# A minibinder for ribosomal protein bS6

The target is bS6, a protein of the small subunit of the bacterial ribosome.

Target sequence: MTHYELLFVIKPTHTQEEIDAHIANVKASIEKDGGVIAATQNMGMRKLAYEVEKHNRGYYTAYYFTAKPATIIEVERLIRINESILKFMTVKYAKKKEIIAWETAVKRLNNPHSAKEEAVAPKVEVAPEATADSEA

Starting design, a minibinder of 80 residues: GERKIEIKISENLTLEAILKSKKVKATLKEGDVEMTLTEEGKFSEEEQENILLDLAFIAVSNYFDADVDEVIEAVADYLQ

Predicted structure:
Amino acid sequence: MTHYELLFVIKPTHTQEEIDAHIANVKASIEKDGGVIAATQNMGMRKLAYEVEKHNRGYYTAYYFTAKPATIIEVERLIRINESILKFMTVKYAKKKEIIAWETAVKRLNNPHSAKEEAVAPKVEVAPEATADSEA
Amino acid sequence: GERKIEIKISENLTLEAILKSKKVKATLKEGDVEMTLTEEGKFSEEEQENILLDLAFIAVSNYFDADVDEVIEAVADYLQ
């Protein structure tokens, strides 16, 4: 089981009900093959740092989860074919310091009023994305 | 080629980055605290810049108390 963060951005032209359905579908794709969601971060509608498909806003969501590498390959495939997702980025936390940072973020997200722990300096590897609907 | 970037976002917050066709590396520093994120792959120059913005977003959002929009605007302005 490998530690992941998946950030994805949904088109701003959807209703909240449609957005919630897409968020649920991504969760289901992670859990289908034994992925375990540790935390969810709903960041809401935000201004994009760069225009994607003529949109300057999108609904940001992140999942923190553990999964097999094969699971993330399939999740990314399903996201790429989803026309409602403007872009995504997968962050893999593999080294000890990186996993500690991941656990710290999960703890903070699950207990938002907790005192902030010392920051860590994680290094992460991510699958590069070259799909038409992603950050490329 | 390779681009090395240093952006002083605020008095105590600095972003350093390396942009290459095969790698984007971003290090966000606040005082004694630093976080490095790296993306490896095959990237056009535009993709390298977009990846840097995304890595900066991820680093600030979950690991620093800085204002995410302020950080992203500073990086985007530098890349302009």
């Amino acid at each position: 089981m490998t530690h992941y963060e998946l950030l994805f951005v949904i088109k701003p032209t959807h209703t909240q009900e449609e957005i919630d359905a897409h968020i649920a579908n991504v969760k289901a794709s992670i859990e289908k093959d034994g992925g375990v969601i540790a935390a969810t971060q709903n960041m809401g509608m935000r201004k994009l740092a760069y225009e994607v498909e003529k949109h300057n806003r999108g609904y940001y969501t992140a999942y923190y989860f553990t999964a097999k590498p094969a699971t993330i390959i399939e999740v990314e495939r399903l996201i790429r074919i989803n026309e409602s997702i403007l872009k995504f980025m997968t962050v893999k936390y593999a080294k000890k310091k990186e996993i500690i940072a991941w656990e710290t973020a999960v703890k903070r997200l699950n207990n938002p009023h907790s005192a902030k722990e010392e920051a860590v300096a994680p290094k992460v590897e991510v699958a590069p994305e070259a799909t038409a609907d992603s950050e490329a | 080629g390779e681009r090395k970037i240093e952006i002083k976002i605020s008095e105590n917050l600095t972003l350093e980055a390396i942009l290459k066709s095969k790698k984007v590396k971003a290090t966000l520093k606040e005082g004694d605290v630093e976080m490095t994120l790296t993306e490896e792959g095959k990237f056009s120059e535009e993709e390298q810049e977009n990846i840097l913005l995304d890595l900066a977003f991820i680093a600030v959002s979950n690991y620093f108390d800085a204002d995410v929009d302020e950080v992203i605007e500073a990086v985007a302005d530098y890349l302009q």

All structures and effects on binding described here are computed, not measured.

The starting design lays its first helix across the target's strands. Binder F57 rests on target L7, M43, R46 and Y60, binder I58 on target L7, M89 and V91, and binder L55 on target M89. Earlier in the helix, N50 and L53 meet the target loop that carries A49 and Y50. Binder D54 bridges loop and strands, with a hydrogen bond to target Y50 and a salt bridge to target K87.

In the binder loop that follows, N62 hydrogen-bonds to target E5, Q41 and Y64, and Y63 to target Y93. The second helix adds a salt bridge from D69 to target R46 and sets I72 against target A49.

Each mutant is made from, and compared with, the best design so far, called the reference. The starting design is the first reference.

## F to T at position 57

With T57 in place, predicted binding is far weaker than for the reference. The phenylalanine ring spans target L7, M43, R46 and Y60, whereas the mutant cannot be placed on the target with confidence. Threonine is short, partly polar and branched close to the backbone, so it probably covers this patch poorly and may also strain the helix. F57 is kept.

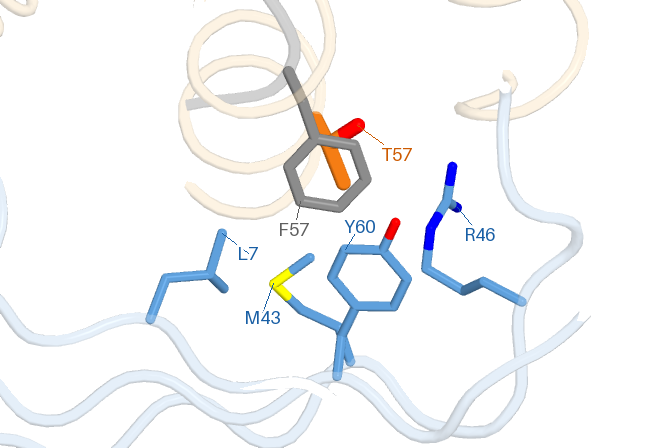
F to T at binder position 57, with the old side chain in gray, the new one in orange, and target L7, M43, R46 and Y60 in blue. Only one of the repeated predictions is pictured each time, with dashes for its possible hydrogen bonds; the description keeps to bonds found in a majority of the models.

## D to Y at position 54

As a variant of the reference, the Y54 mutant is predicted to be a much weaker binder. Aspartate fits against target Y50 and M89, hydrogen-bonding to the former and pairing with target K87. The mutant has no reliable bound arrangement. Tyrosine removes the negative charge and adds a bulky ring, and either change could be responsible. D54 stays.

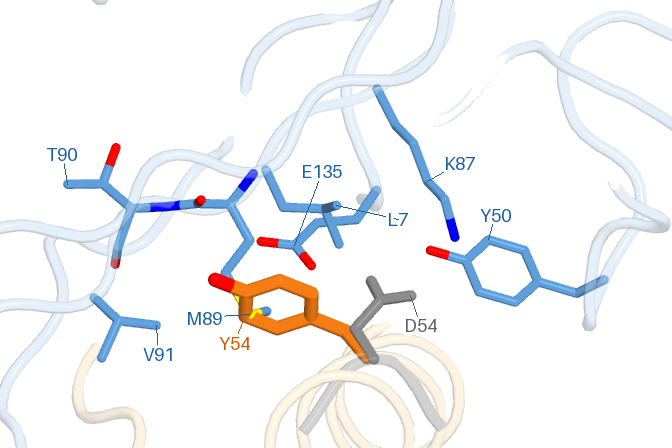
D to Y at position 54, overlaid on the reference pose, near target L7, Y50, K87 and M89.

## A to K at position 76

Modelled binding improves after this mutation in the second helix. Alanine makes no lasting contact with the target, but lysine is long enough to hydrogen-bond to the backbone of target A49, and the binder shifts its position. The gain plausibly comes from a further hold on a loop already touched by binder L53 and I72. The K76 mutant becomes the reference.

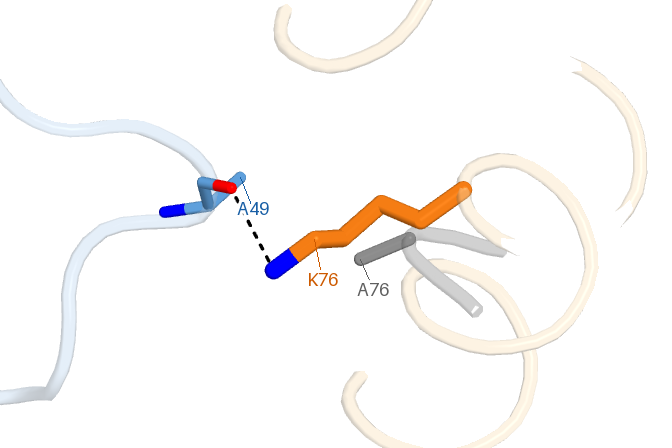
A to K at position 76, beside target A49.

## Y to F at position 63 and K to A at position 76

Predicted affinity goes down for this pair. F63 still lies against target Y93, A101 and A105, but without a hydroxyl it loses the hydrogen bond to Y93. A76 gives up the bond to the backbone of target A49, and the binder moves. Undoing the favorable lysine probably accounts for some of the loss, while the effect of F63 alone is unresolved. Neither mutation is retained.

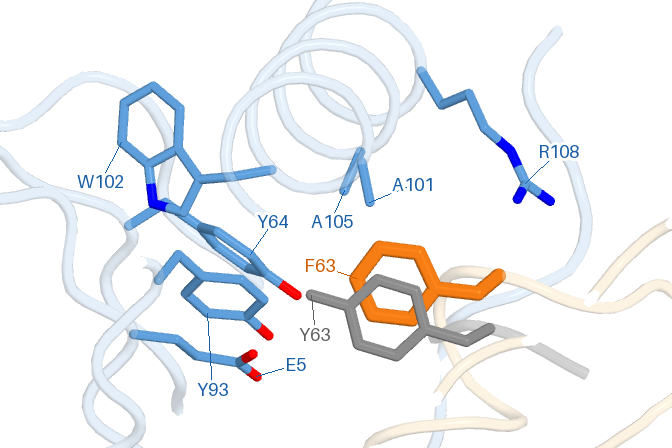
Y to F at position 63, among target Y93, A101 and A105.

## Y to W at position 63

With tryptophan at 63, binding is expected to be weaker than for the reference. It preserves a hydrogen bond to target Y93 and contact with target Y93 and A101, but exchanges target A105 for P128 as the binder resettles. The larger ring seems to fit less well beside the target helix. The reference keeps Y63.

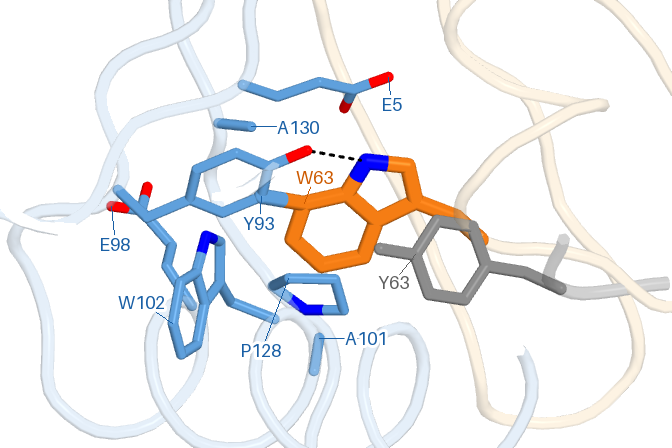
Y to W at position 63, with target Y93, A101 and P128.

## D to E at position 54

The E54 mutant is a far weaker binder than the reference in the prediction, and no dependable placement emerges for it. Glutamate keeps the charge and adds just one methylene. Together with the tyrosine result, this suggests that the bonds to target Y50 and K87 need a carboxylate held at the particular reach of aspartate. D54 is retained.

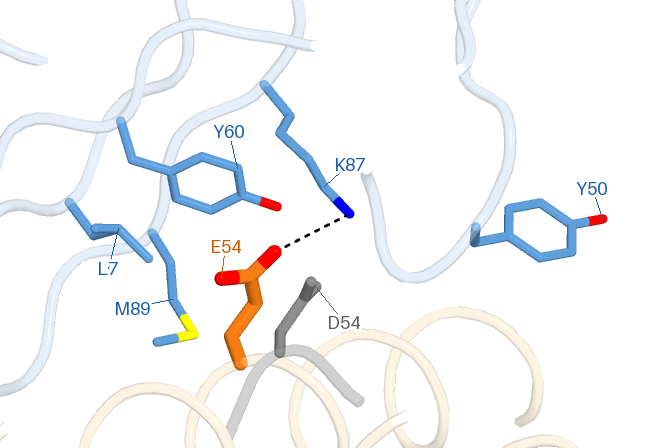
D to E at position 54, near target Y50, K87 and M89.

## I to F at position 58

Computed binding deteriorates after this mutation. Phenylalanine touches target L7, M89 and V91, as isoleucine does, and also reaches target E5. However, the binder shifts and its D54 loses contact with target M89. The ring may be too bulky to let the helix sit closely, so that an added contact comes at a neighbor's expense. I58 stays.

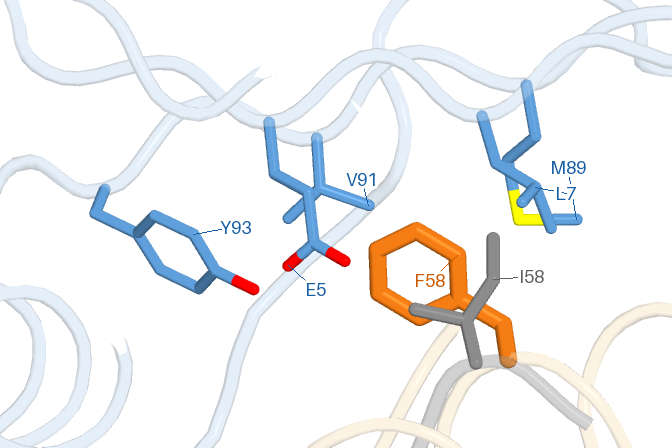
I to F at position 58, against target E5, L7, M89 and V91.

## E to L at position 39

Predicted affinity goes up with leucine in the binder's fourth strand. Glutamate lies along A130, T131 and A132 in the target's C-terminal tail and hydrogen-bonds to the backbone of A132. Leucine keeps only the contacts with T131 and A132, so the contacts do not explain the gain. Removing a negative charge near an acidic tail is one possible reason. L39 joins K76 in the reference.

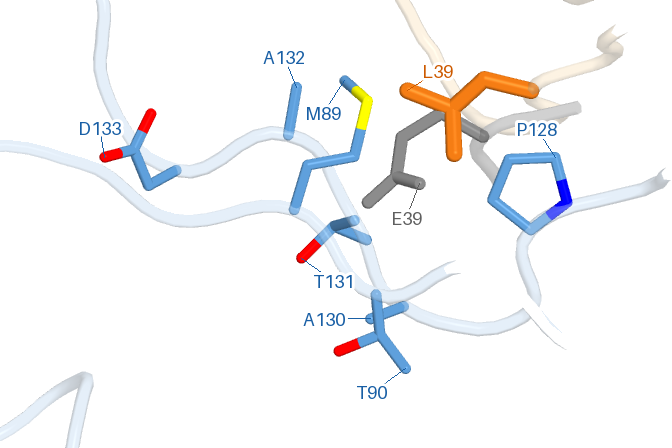
E to L at position 39, alongside target A130, T131, A132 and D133.

## Y to W at position 63, in the presence of L39

With W63 in this background, modelled binding is weaker than for the reference. Tyrosine's hydrogen bond to target Y93 and its seat on target Y93, A101 and A105 give way to glancing contact with target R108 and P122. Binder I58 gains a contact with target E5, apparently too little to compensate. The mutation is discarded.

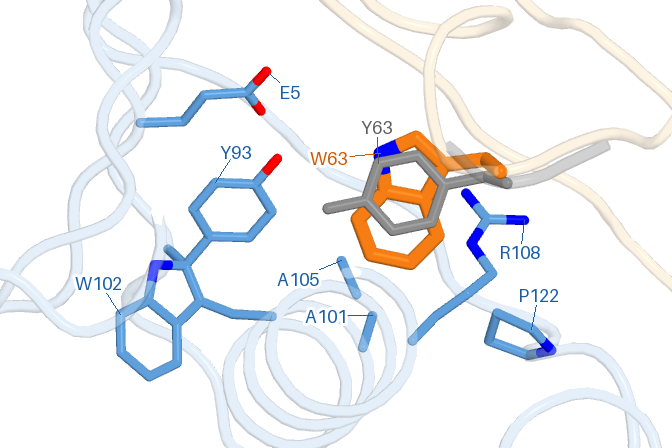
Y to W at position 63, with target Y93, A101, A105, R108 and P122.

## A to V at position 26 and Y to K at position 63

This double mutant is predicted to be a stronger binder than the reference. Position 26, in the third strand, has no persistent target contact with either residue. K63 leaves the patch occupied by tyrosine, forms a salt bridge with target E5, and hydrogen-bonds to target Y64 and, through its own backbone, to target R108.

Its neighbors adjust as well. Binder S61 takes over from N62 in bonding to target Q41, binder N62 bonds to the backbone of target A105, and binder I58 reaches target E5. This polar network is a plausible source of the gain, although a contribution from V26 cannot be excluded. Both mutations enter the reference.

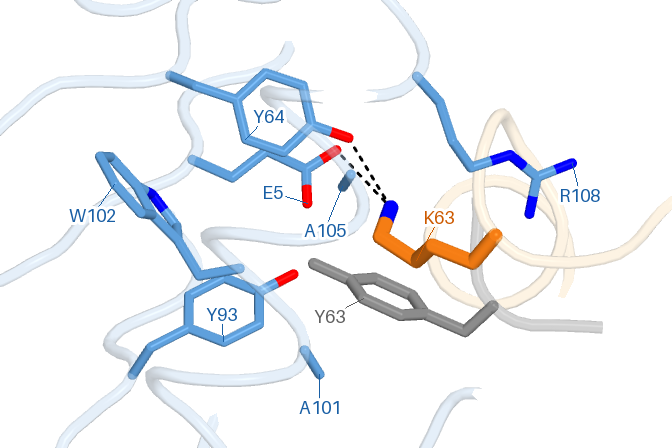
Y to K at position 63, among target E5, Y64, Y93 and R108.

## I to V at position 51 and K to W at position 63

Predicted binding deteriorates sharply after these two mutations. Neither residue at 51 engages the target consistently. W63 lies on target Y93, A101 and A105, giving up lysine's bonds to target E5, Y64 and R108. Binder N62 switches from target A105 back to Q41, and binder S61 loses its bond there. The contacts point to position 63, but this pair alone cannot apportion the loss. Both mutations are dropped.

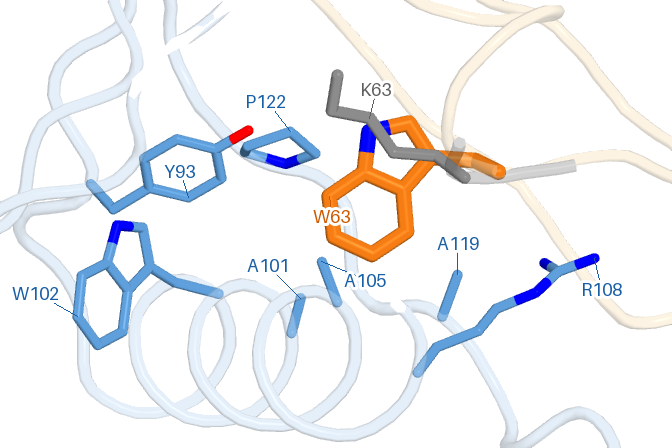
K to W at position 63 in the double mutant, with target Y93, A101, A105 and R108.

## K to W at position 63

Computed affinity falls steeply with W63 alone, so V51 is not needed for a large loss. The ring again settles on target Y93, A101 and A105, and the binder shifts. Binder N62 gains a hydrogen bond to target E5, but the salt bridge is gone, as are the bonds from binder S61 to target Q41 and from N62 to target A105. Aromatic contact appears a poor substitute for this network. K63 stays.

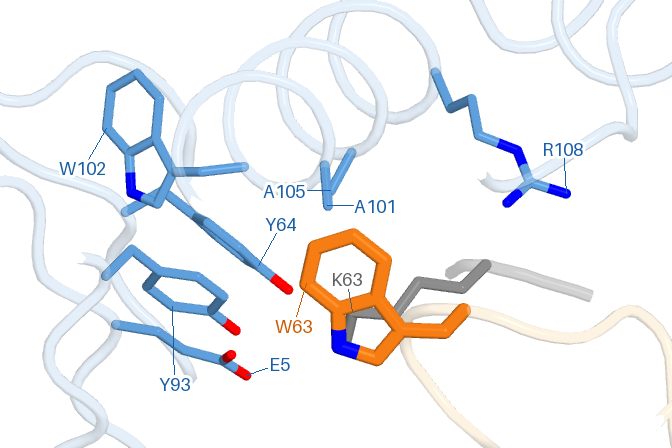
K to W at position 63, with target E5, Y64, Y93, A101 and A105.

## I to V at position 72

With valine at 72, expected binding is weaker than for the reference. Isoleucine rests on target A49, which valine, one carbon smaller, only grazes. Binder M35 and L39 gain contacts with the target's tail, while binder S61 and N62 lose their respective bonds to target Q41 and A105. The reach of isoleucine may help seat the whole binder, and I72 is kept.

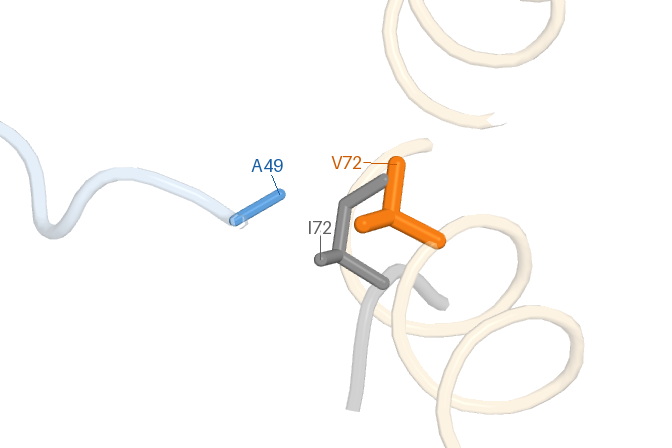
I to V at position 72, beside target A49.

## E to S at position 47 and L to D at position 53

As a variant of the reference, this mutant is computed to be a far weaker binder, and its position on the target is uncertain. In the reference, E47 has no regular target partner, whereas L53 lies against target A49 and Y50. Putting a carboxylate into that nonpolar contact is the likelier cause, since burying a charge is costly, but neither mutation is tested alone. The reference is unchanged.

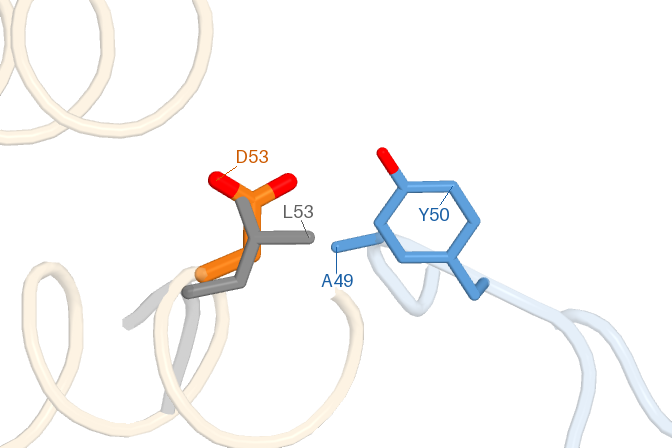
L to D at position 53, next to target A49 and Y50.

## M to V at position 35

Modelled binding worsens after this mutation in the fourth strand. Methionine reaches the ring of target Y93, while valine merely brushes target V124. Binder K63 picks up contact with Y93, but the bonds from binder S61 to target Q41 and from binder N62 to target A105 disappear. A long, flexible side chain seems better able to span the gap to the target. M35 stays.

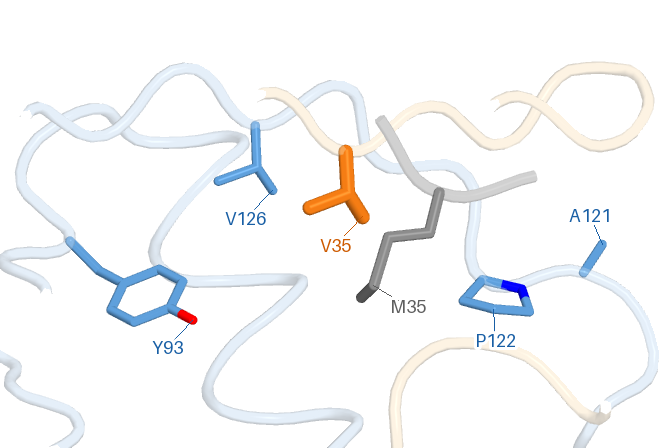
M to V at position 35, with target Y93, A121, P122 and V126.

## F to L at position 57

Predicted affinity is about level with the reference. Leucine keeps the contact with target Y60 but loses those with target L7, M43 and R46, and binder K76 comes near the like charge of target K47. The contacts alone would suggest a loss. Set against threonine, tried in the starting design, the result implies that a sizeable, helix-friendly hydrophobic residue can suffice here without an aromatic ring. With no clear gain, the reference keeps F57.

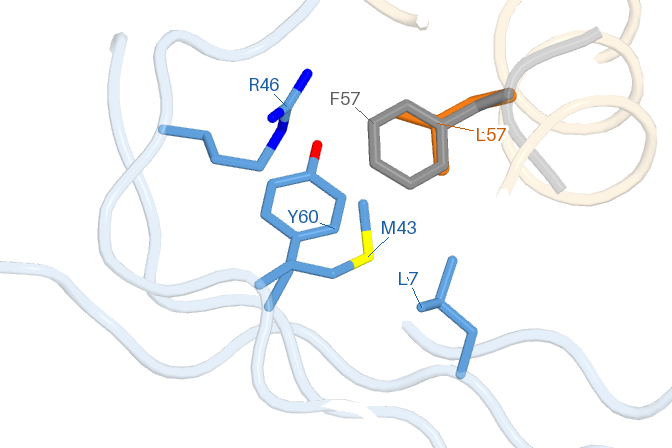
F to L at position 57, facing target L7, M43, R46 and Y60.

## T to I at position 14

With I14 in the second strand, predicted binding is weaker than for the reference. Neither side chain is in sustained contact with the target. Even so, the binder shifts, and its S61, N62 and K63 lose their hydrogen bonds to target Q41, A105 and R108, respectively. The effect appears indirect, and the contacts do not reveal its origin. T14 is retained.

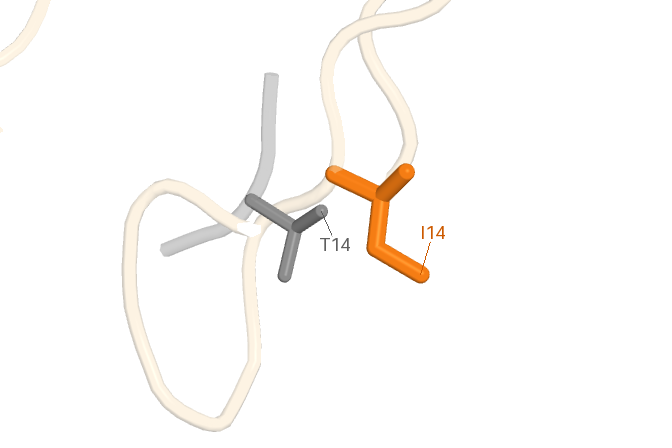
T to I at position 14, with no target residue near enough to be shown.

## N to M at position 62

The M62 mutant is expected to be a much weaker binder than the reference. Asparagine hydrogen-bonds to target Y64 and the backbone of target A105, and touches target L109. Methionine spreads over target Y64, Y93, A101, W102 and A105, and its backbone bonds to target R108. Yet the binder moves, breaking the salt bridge from K63 to target E5 and the bond from S61 to target Q41. Broader nonpolar contact apparently cannot repay these polar losses. N62 stays.

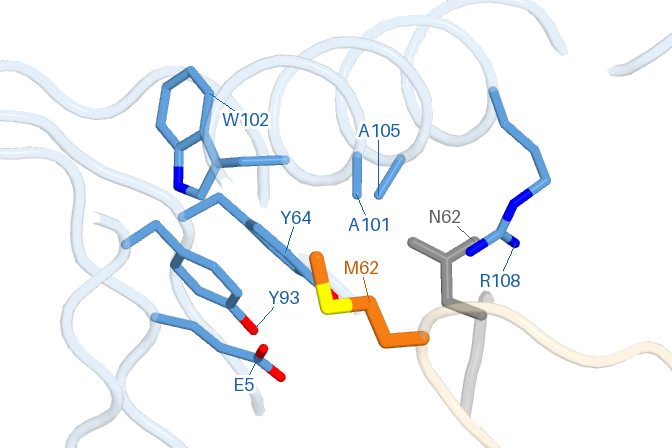
N to M at position 62, among target Y64, Y93, W102, A105 and R108.

## K to M at position 63

Computed binding deteriorates greatly after this mutation. Methionine resembles lysine in being long and flexible, but has no charged amino group. It loses the bonds to target E5 and Y64 and only skims target R108. The binder shifts, its S61 and N62 lose their bonds to target Q41 and A105, and its D54 approaches the like charge of target E129. Together with the tryptophan mutants, this suggests that lysine's charged tip matters more than its bulk. K63 is kept.

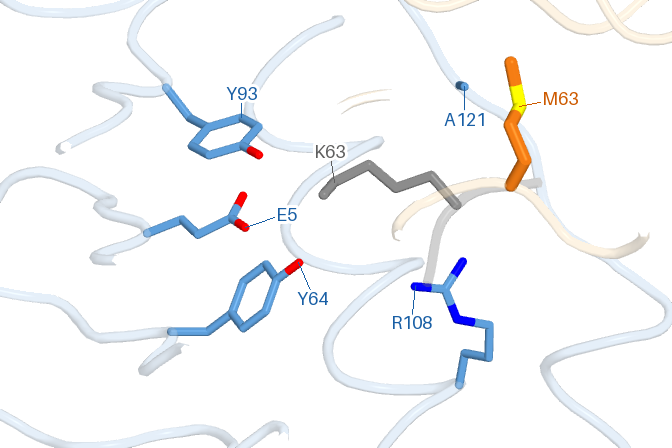
K to M at position 63, with target E5, Y64, Y93 and R108.

## The final design

The best design overall carries A to V at position 26, E to L at position 39, Y to K at position 63 and A to K at position 76. Its predicted binding is far stronger than that of the starting design, and its interface is modelled with confidence.

Final sequence: GERKIEIKISENLTLEAILKSKKVKVTLKEGDVEMTLTLEGKFSEEEQENILLDLAFIAVSNKFDADVDEVIEAVKDYLQ

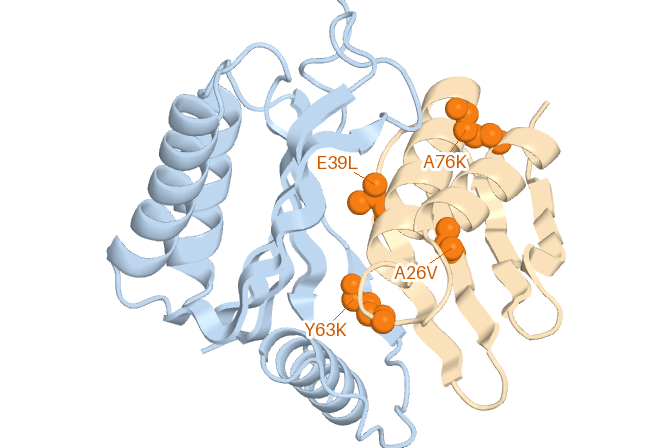
The whole final complex, with the target in pale blue, the binder in pale orange and the side chains that differ from the start as orange spheres.

## What bS6 wants from a binder

The predictions favor a helix that presents well-sized hydrophobic side chains to the target's strands and adjoining loop. Binder position 57 accepts phenylalanine or leucine over target Y60, position 58 prefers isoleucine to phenylalanine over target L7, M89 and V91, and L53 covers target A49 and Y50. Within this helix, aspartate is strongly favored at 54, facing target Y50 and K87.

In the binder loop, the predictions favor polar side chains: asparagine at 62 for target Y64 and A105, and lysine at 63 for target E5 and Y64. Binder S61 bonds to target Q41, and binder D65 and D69 pair with target R108 and R46, though these three positions are untested. At the edges, reach appears to help, with binder M35 extending to target Y93, and binder I72 and K76 to target A49. Leucine is preferred to glutamate at 39, for reasons that remain uncertain.

The predictions argue against threonine at 57, a longer or aromatic residue at 54, shorter side chains at 35 and 72, and probably a charge at 53. They also disfavor trading the polar bonds of positions 62 and 63 for hydrophobic bulk, even when the new side chain touches more of the target.